An arginine projects from a short loop, between two alanines, at an otherwise helical site on a bacterial PIN domain-containing protein. That protein is the target, and the binder is a 120-residue nanobody. All structures and outcomes here are computed by a model, and none has been measured experimentally.

Target sequence: MRILFDTNVLLDALLARAPHQHNAVRLLDAVETGRLEGCLAATTLTTLAYFLERAYGPAQTRDDLAHLLRRFEVLPVTRQTIEAALGAGWKDFEDAVLHEAARLADADSLVTRNAPDFRAATLSVYTPAELLAALA

Starting nanobody: QVQLQESGGGLVQAGGSLRLSCAASGSTLSKYIHGWYRQAPGKQRELVAHSYAEDLFDYADSVKGRFTISRDNAKNTVYLQMNSLKPEDTAVYYCNANRRRGPYGFEQYWGQGTQVTVSS

The two are predicted to dock like this:
Amino acid sequence: MRILFDTNVLLDALLARAPHQHNAVRLLDAVETGRLEGCLAATTLTTLAYFLERAYGPAQTRDDLAHLLRRFEVLPVTRQTIEAALGAGWKDFEDAVLHEAARLADADSLVTRNAPDFRAATLSVYTPAELLAALA
Amino acid sequence: QVQLQESGGGLVQAGGSLRLSCAASGSTLSKYIHGWYRQAPGKQRELVAHSYAEDLFDYADSVKGRFTISRDNAKNTVYLQMNSLKPEDTAVYYCNANRRRGPYGFEQYWGQGTQVTVSS
């Protein structure tokens, strides 16, 4: 089961954003142990770097990104991805880019704590709690 | 070990202001992400504001434009300035400090909390 992680789920786990961090960390543990096949859009990694460098400094950030690369599949964000996202007409362009990166890579689903932002999605959308329940 | 003590809570009329303080002892706050959280009765503790760096903040949507997190390193103290208070801001407010201890682990410290009550 290949799941695209919304950037905020990663930020919740890595920046200790309560209450959301609890379920986000459990999902990262599921990827770590092979219970999930986690995907990240390439643009998610640049957003993570921005926050992590400011919070923890460049050395910790490089370690964190390297760790994620060992566990997550990185989905391309190409010209085709951007054109598809623009054509989708979503209110939030970044969310459209994440969705289209997942769709073009044939991911099964997305995980996000804000499902209403993905109401126009053509892929299945889980909250972290719903995805954890599906893994039980 | 870091100890955190909140102060500045109380009863205030809607539209009023309060400034919460969080004094730290046992370590310097400069090495931590700082945050304010709140918990209303029957609800989960929720993020109000984080300071990740000198120029990087995160605020709950419900408080953006009304609340400001700040700190004074010389006094080893974190502040939350709360303006235009609403009854839904009524909660116990907790100070938090955290830092990384591994890929997904954190060392976290919490204050005892201070009650804020906003009357209509």

Numbering is sequential along each chain, not by an antibody scheme. The loop arginine is target R17, and the helices supply nonpolar residues such as L15, V25 and L28 alongside charged D29, R54 and D64. Each round makes substitutions in the template, the best nanobody so far, and is compared with it.

## Round 1: CDR2 and CDR3

In L56M+R100L, binder L56 starts against target Y50, F51 and R54, while binder R100 lies on target Y56 and forms a salt bridge with D64. The variant is a far poorer predicted binder and is dropped. The model cannot place it reliably, so its contacts are unknown. Leucine cannot pair with an aspartate, which offers one explanation, though the methionine may also contribute.

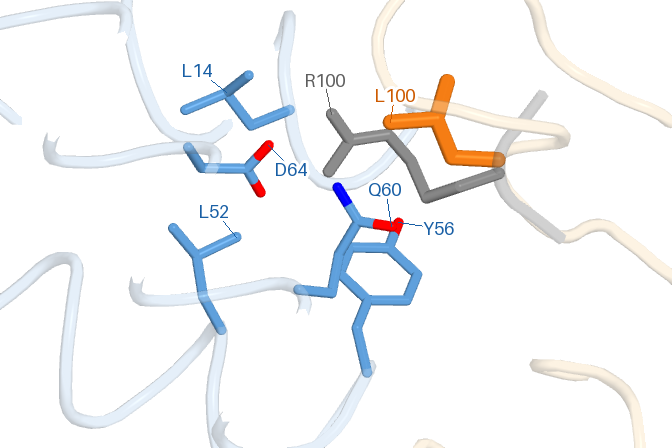
R100L, laid onto the template's pose near target Y56, Q60 and D64, with the old side chain gray, the new one orange and target residues blue. Here and below, any dashes link polar atoms that lie close in one sampled model; the description keeps to bonds found in a majority of the models.

## Round 2: Positions 33 and 50

I33L+H50Y changes a CDR1 isoleucine touching target A55 and Y56 and a CDR2 histidine resting against R17. The calculation strongly favors the pair, which becomes the template. Binder L33 now meets target L15 and Y56, and binder Y50 keeps the R17 contact while hydrogen bonding to the backbone of L15 and A16. Binder Y52 also gains a hydrogen bond to R17. A closer fit around the loop is the likely benefit, but neither substitution can be credited alone.

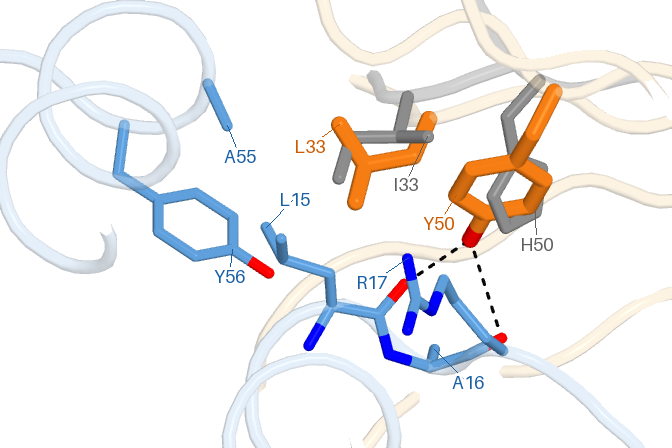
I33L+H50Y beside target L15, A16, R17 and Y56.

## Round 3: Around the target loop

Y50H+Y52P+N98K+R99L restores the histidine in place of the backbone-bonding tyrosine. Binder Y52 has been touching target L15, R17 and F51, N98 sits against A16, and R99 has no lasting partner. This design comes out ahead in the prediction, and all four substitutions carry forward.

Binder H50 now makes the same backbone bonds, so they do not require tyrosine. P52 retains only L15, L99 stays unengaged, and K98 adds a hydrogen bond to the A16 backbone. Lysine's reach toward a backbone carbonyl may help offset the contacts lost with Y52.

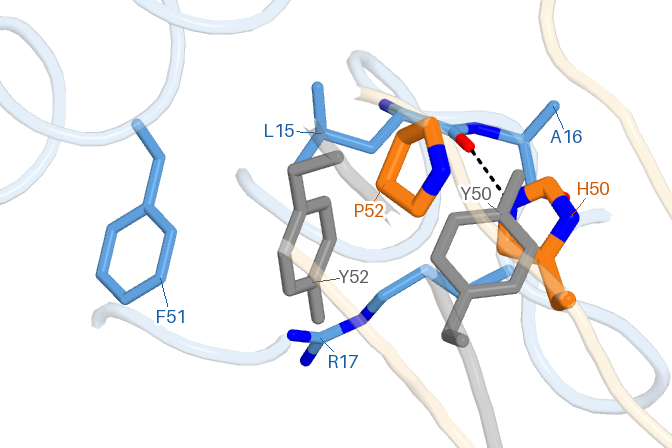
Y52P+Y50H with target L15, A16, R17 and F51.

## Round 4: Four lightly engaged positions

F57L+D58E+P103L+G105L alters residues with little hold on the template's target: binder D58 grazes R17, P103 brushes L14 and H67, and the others make no regular contact. The result is a better predicted binder and becomes the template. Binder E58 forms a salt bridge with target R17, and L103 settles against L14, D64 and H67, while L57 and L105 remain unengaged. Longer side chains plausibly close gaps, although their separate contributions are unresolved.

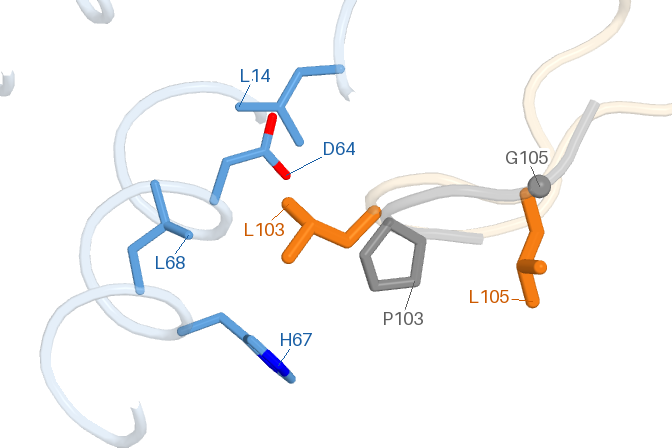
P103L+G105L near target L14, D64, H67 and L68.

## Round 5: Exchanging polar and nonpolar groups

D55I+L56D+K98M+Y104L replaces binder D55, paired with target R54; L56, against F51 and R54; and K98, bonded to the A16 backbone. It also removes Y104, which lies across A13, V25 and L28 and hydrogen bonds to D29. The variant falls far behind in the prediction and is set aside.

Binder I55 contacts target Y50, F51 and R54, and D56 pairs with R17. However, M98 cannot donate the side-chain hydrogen bond, and L104 reaches only V25 and L28. These losses, with that of the R54 salt bridge, may outweigh the gains.

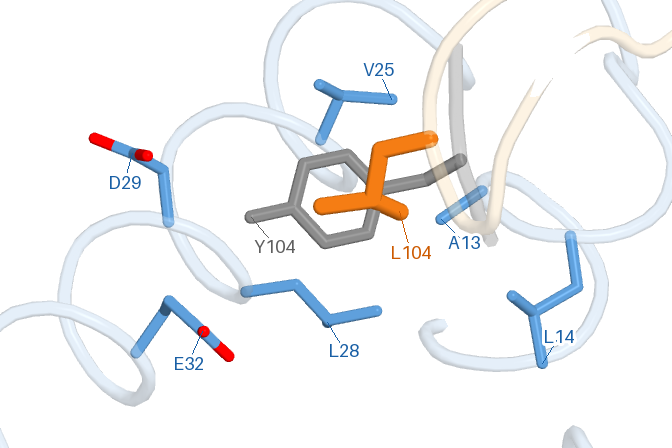
Y104L among target A13, V25, L28 and D29.

## Round 6: Positions 34 and 58

H34V+E58D changes a histidine with no persistent target contact and shortens the glutamate paired with R17. Predicted binding is essentially unchanged, so the template stands. Binder V34 finds no partner, and D58 only skims target R17. The salt bridge therefore seems dispensable, weakening the case that it drove the gain in round 4.

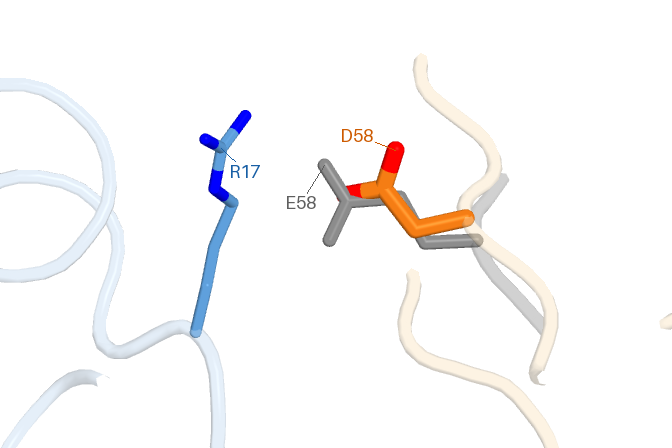
E58D next to target R17.

## Round 7: Two lysines

R100K+Y104K replaces the arginine serving target Y56 and D64 and the tyrosine spanning A13, V25, L28 and D29. The calculation heavily disfavors the pair, and it is discarded. No dependable arrangement emerges. Lysine keeps the charge at position 100 but lacks arginine's flat guanidinium group, and at 104 it probably suits the largely nonpolar patch poorly.

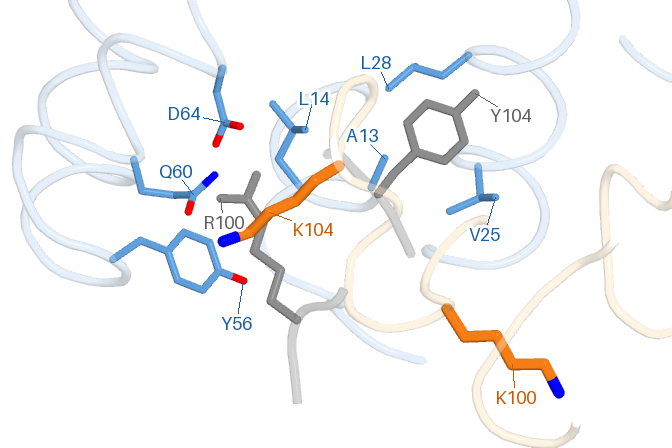
Y104K+R100K with target A13, V25, L28, Y56 and D64.

## Round 8: Aromatic side chains

P52F+D55Q+R100Y+Y104W changes binder P52, on target L15, along with the salt-bridging D55 and R100 and the D29-bonded Y104. This is a poorer predicted binder, and the template is kept.

Binder F52 adds contact with target R17, and Y100 hydrogen bonds to D64. W104 preserves the D29 bond while extending to H67 and L68. Yet Q55 disengages, the salt bridges to R54, D64 and R17 disappear, and K98 loses its backbone bond. Extra aromatic surface apparently does not compensate.

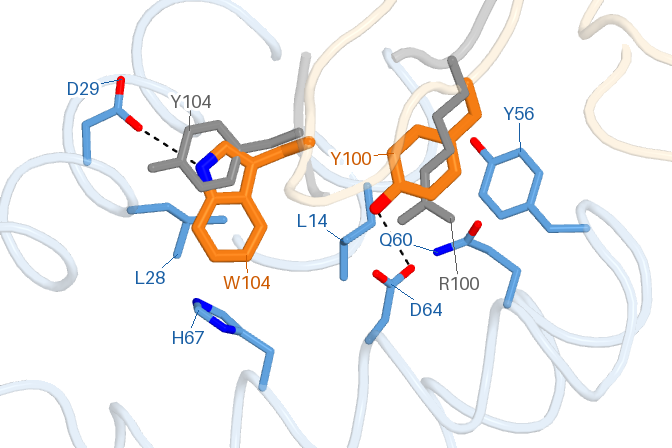
Y104W+R100Y near target L28, D29, Y56, D64 and H67.

## Round 9: Tyrosine and glutamate

R100Y+Y104E again alters the binder's partners for target D64 and for the patch around L28 and D29. It comes out far behind in the prediction and is not retained. The placement is too uncertain for contacts to be read. Glutamate would bring negative charge beside target D29 and nonpolar residues, a likely mismatch on top of the missing arginine.

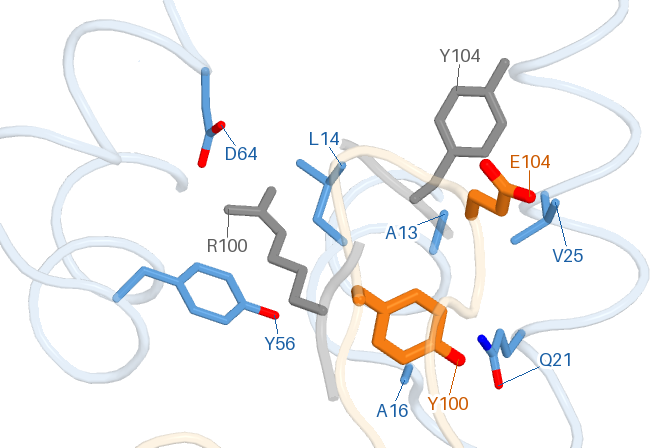
Y104E+R100Y, laid onto the template's pose, with target A13, V25, Y56 and D64.

## Round 10: Redistributing the rings

In L56P+K98Y+Y104I+F106Y, binder L56 starts on target F51 and R54, K98 and F106 on A16, and Y104 across the patch from A13 to D29. Strongly disfavored by the calculation, the variant is dropped.

The nanobody shifts on the target. Its P56 bonds to R54 through the backbone, Y98 bonds to Q21 and the A13 backbone, and Y106 meets Q21 and V25. I104 touches L28 and D29 without a hydrogen bond. As in round 5, an aliphatic residue covers less of this patch, which may contribute.

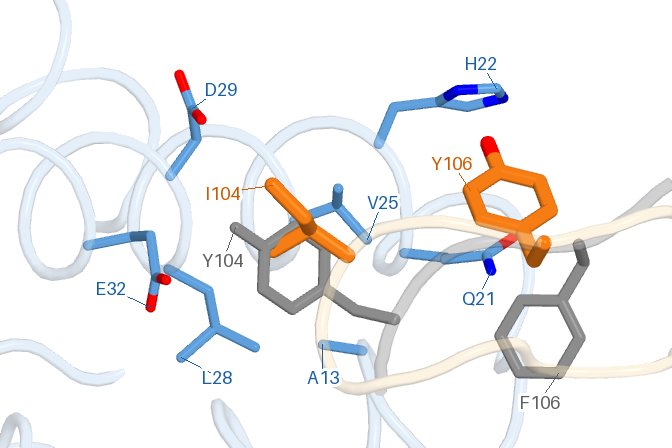
Y104I+F106Y with target Q21, V25, L28 and D29.

## Round 11: CDR1 and the CDR3 tip

L33V+R100P+L103K+Y104K changes binder L33, on target L15 and Y56, and the CDR3 residues covering D64, L14, H67 and the L28 patch. A much poorer predicted binder results, leaving the template in place. The model finds no trustworthy binding position. Proline removes the charge facing D64 and restricts the backbone, while the lysines put charge on partly nonpolar surface, so several causes are plausible.

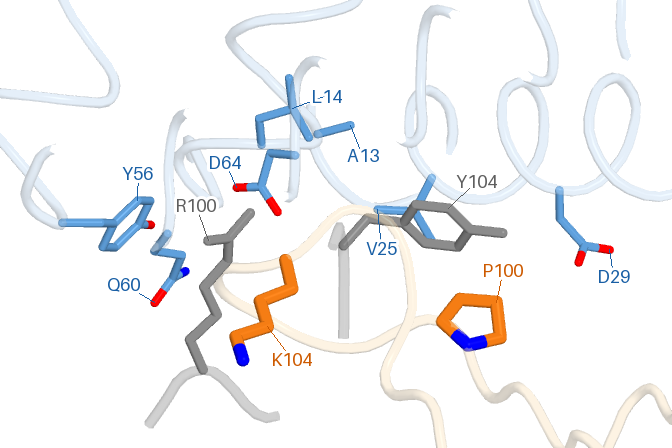
Y104K+R100P near target V25, D29, Y56 and D64.

## Round 12: Positions 31 and 58

K31R+E58D swaps a lysine without a regular partner and the glutamate bridging to target R17. The prediction comes out about level, and neither is adopted. Binder R31 and D58 both lack stable contacts, again suggesting that this salt bridge adds little.

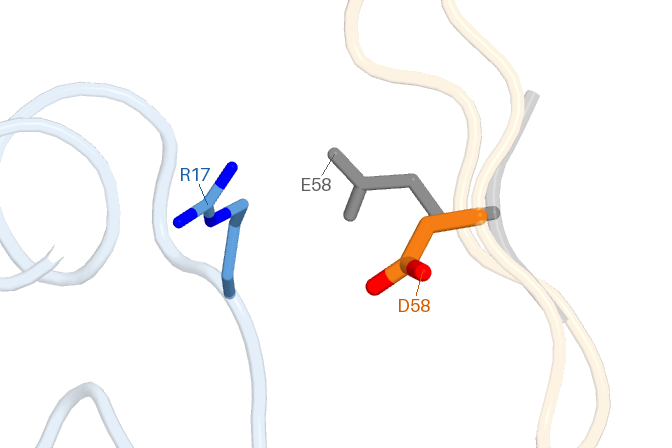
E58D beside target R17.

## Round 13: Conservative and peripheral changes

T28S+L29I+E58D+E107T combines the same shortening of R17's partner with changes at three binder positions that do not engage the target. The calculation shows no real preference, so the template stays. None of the new residues holds a contact, consistent with these positions contributing little.

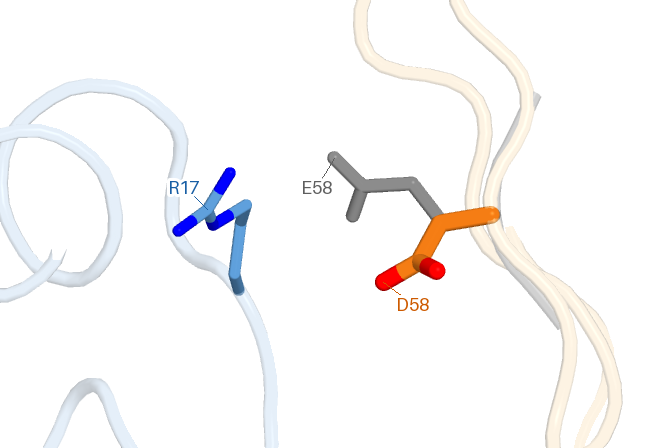
E58D and the neighboring target R17.

## Round 14: Positions 100 and 106

R100K+F106W replaces the arginine on target Y56 and D64 and enlarges the phenylalanine resting on A16. The pair trails far behind in the prediction and is discarded.

Binder K100 keeps the D64 salt bridge, and W106 spreads over L14, L15, A16 and Y56 while bonding to the A13 backbone. Meanwhile, binder L33 leaves target Y56 and K98 loses its backbone bond. The larger ring may displace its neighbors, but the contacts do not explain so large a decline.

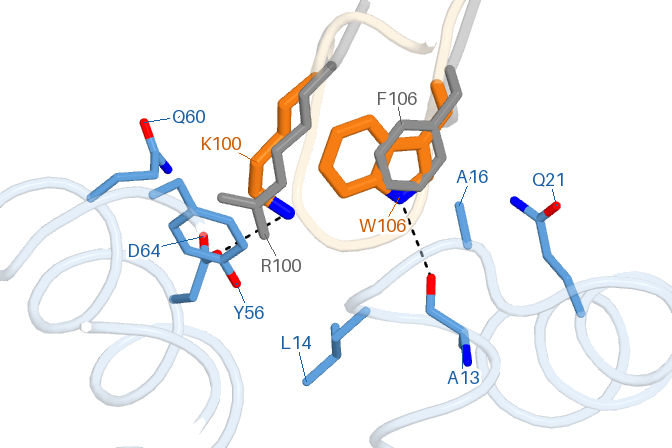
F106W+R100K with target A13, L14, A16, Y56 and D64.

## Round 15: Leucines and their neighbors

L56I+R100K+L103A+F106Y changes binder L56, on target F51 and R54; R100, on Y56 and D64; L103, on L14, D64 and H67; and F106, on A16. The calculation disfavors it by a wide margin, and it is not kept.

Binder K100 still pairs with target D64, and Y106 bonds to Y56 and the L14 backbone. However, I56 retains only F51 and A103 only H67. Thinner packing may be responsible, or lysine may be an inadequate substitute for arginine.

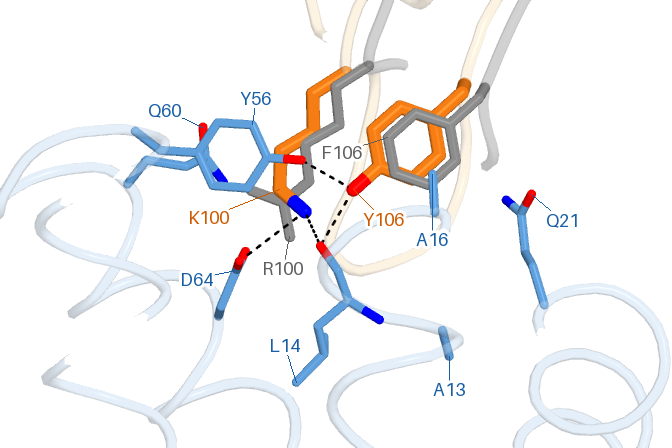
F106Y+R100K near target L14, A16, Y56 and D64.

## What the target asks of a binder

The best design is the round 4 template, carrying I33L+Y52P+F57L+D58E+N98K+R99L+P103L+G105L. It is a far better predicted binder than the starting nanobody, with a confidently modelled interface.

Final nanobody: QVQLQESGGGLVQAGGSLRLSCAASGSTLSKYLHGWYRQAPGKQRELVAHSPAEDLLEYADSVKGRFTISRDNAKNTVYLQMNSLKPEDTAVYYCNAKLRRGLYLFEQYWGQGTQVTVSS

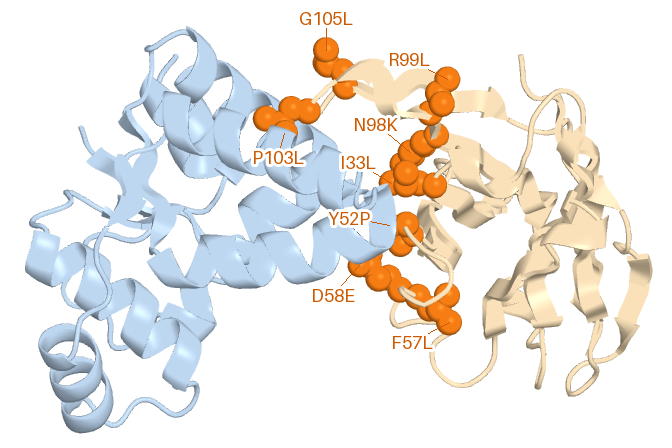
The final complex, with the target pale blue, the binder pale orange and side chains that differ from the start as orange spheres.

The predictions favor hydrogen-bond donors for the backbone of target L15 and A16, supplied by binder H50 and K98. Around them they favor nonpolar cover: binder L33 on target L15 and Y56, P52 on L15, L56 on F51 and R54, L103 on L14 and H67, and F106 on A16. Binder D55 supplies an acid for target R54, whereas position 58, facing R17, accepts either acid and appears not to need its salt bridge.

In CDR3, the calculations prefer arginine at binder position 100, against target Y56 and D64, and tyrosine at 104, covering A13, V25 and L28 while bonding to D29. Every variant replacing either is disfavored, although each also carries other substitutions. On that evidence, the changes to avoid are charged or aliphatic residues at 104, loss of arginine at 100, and larger rings at 106, even when they bring new contacts.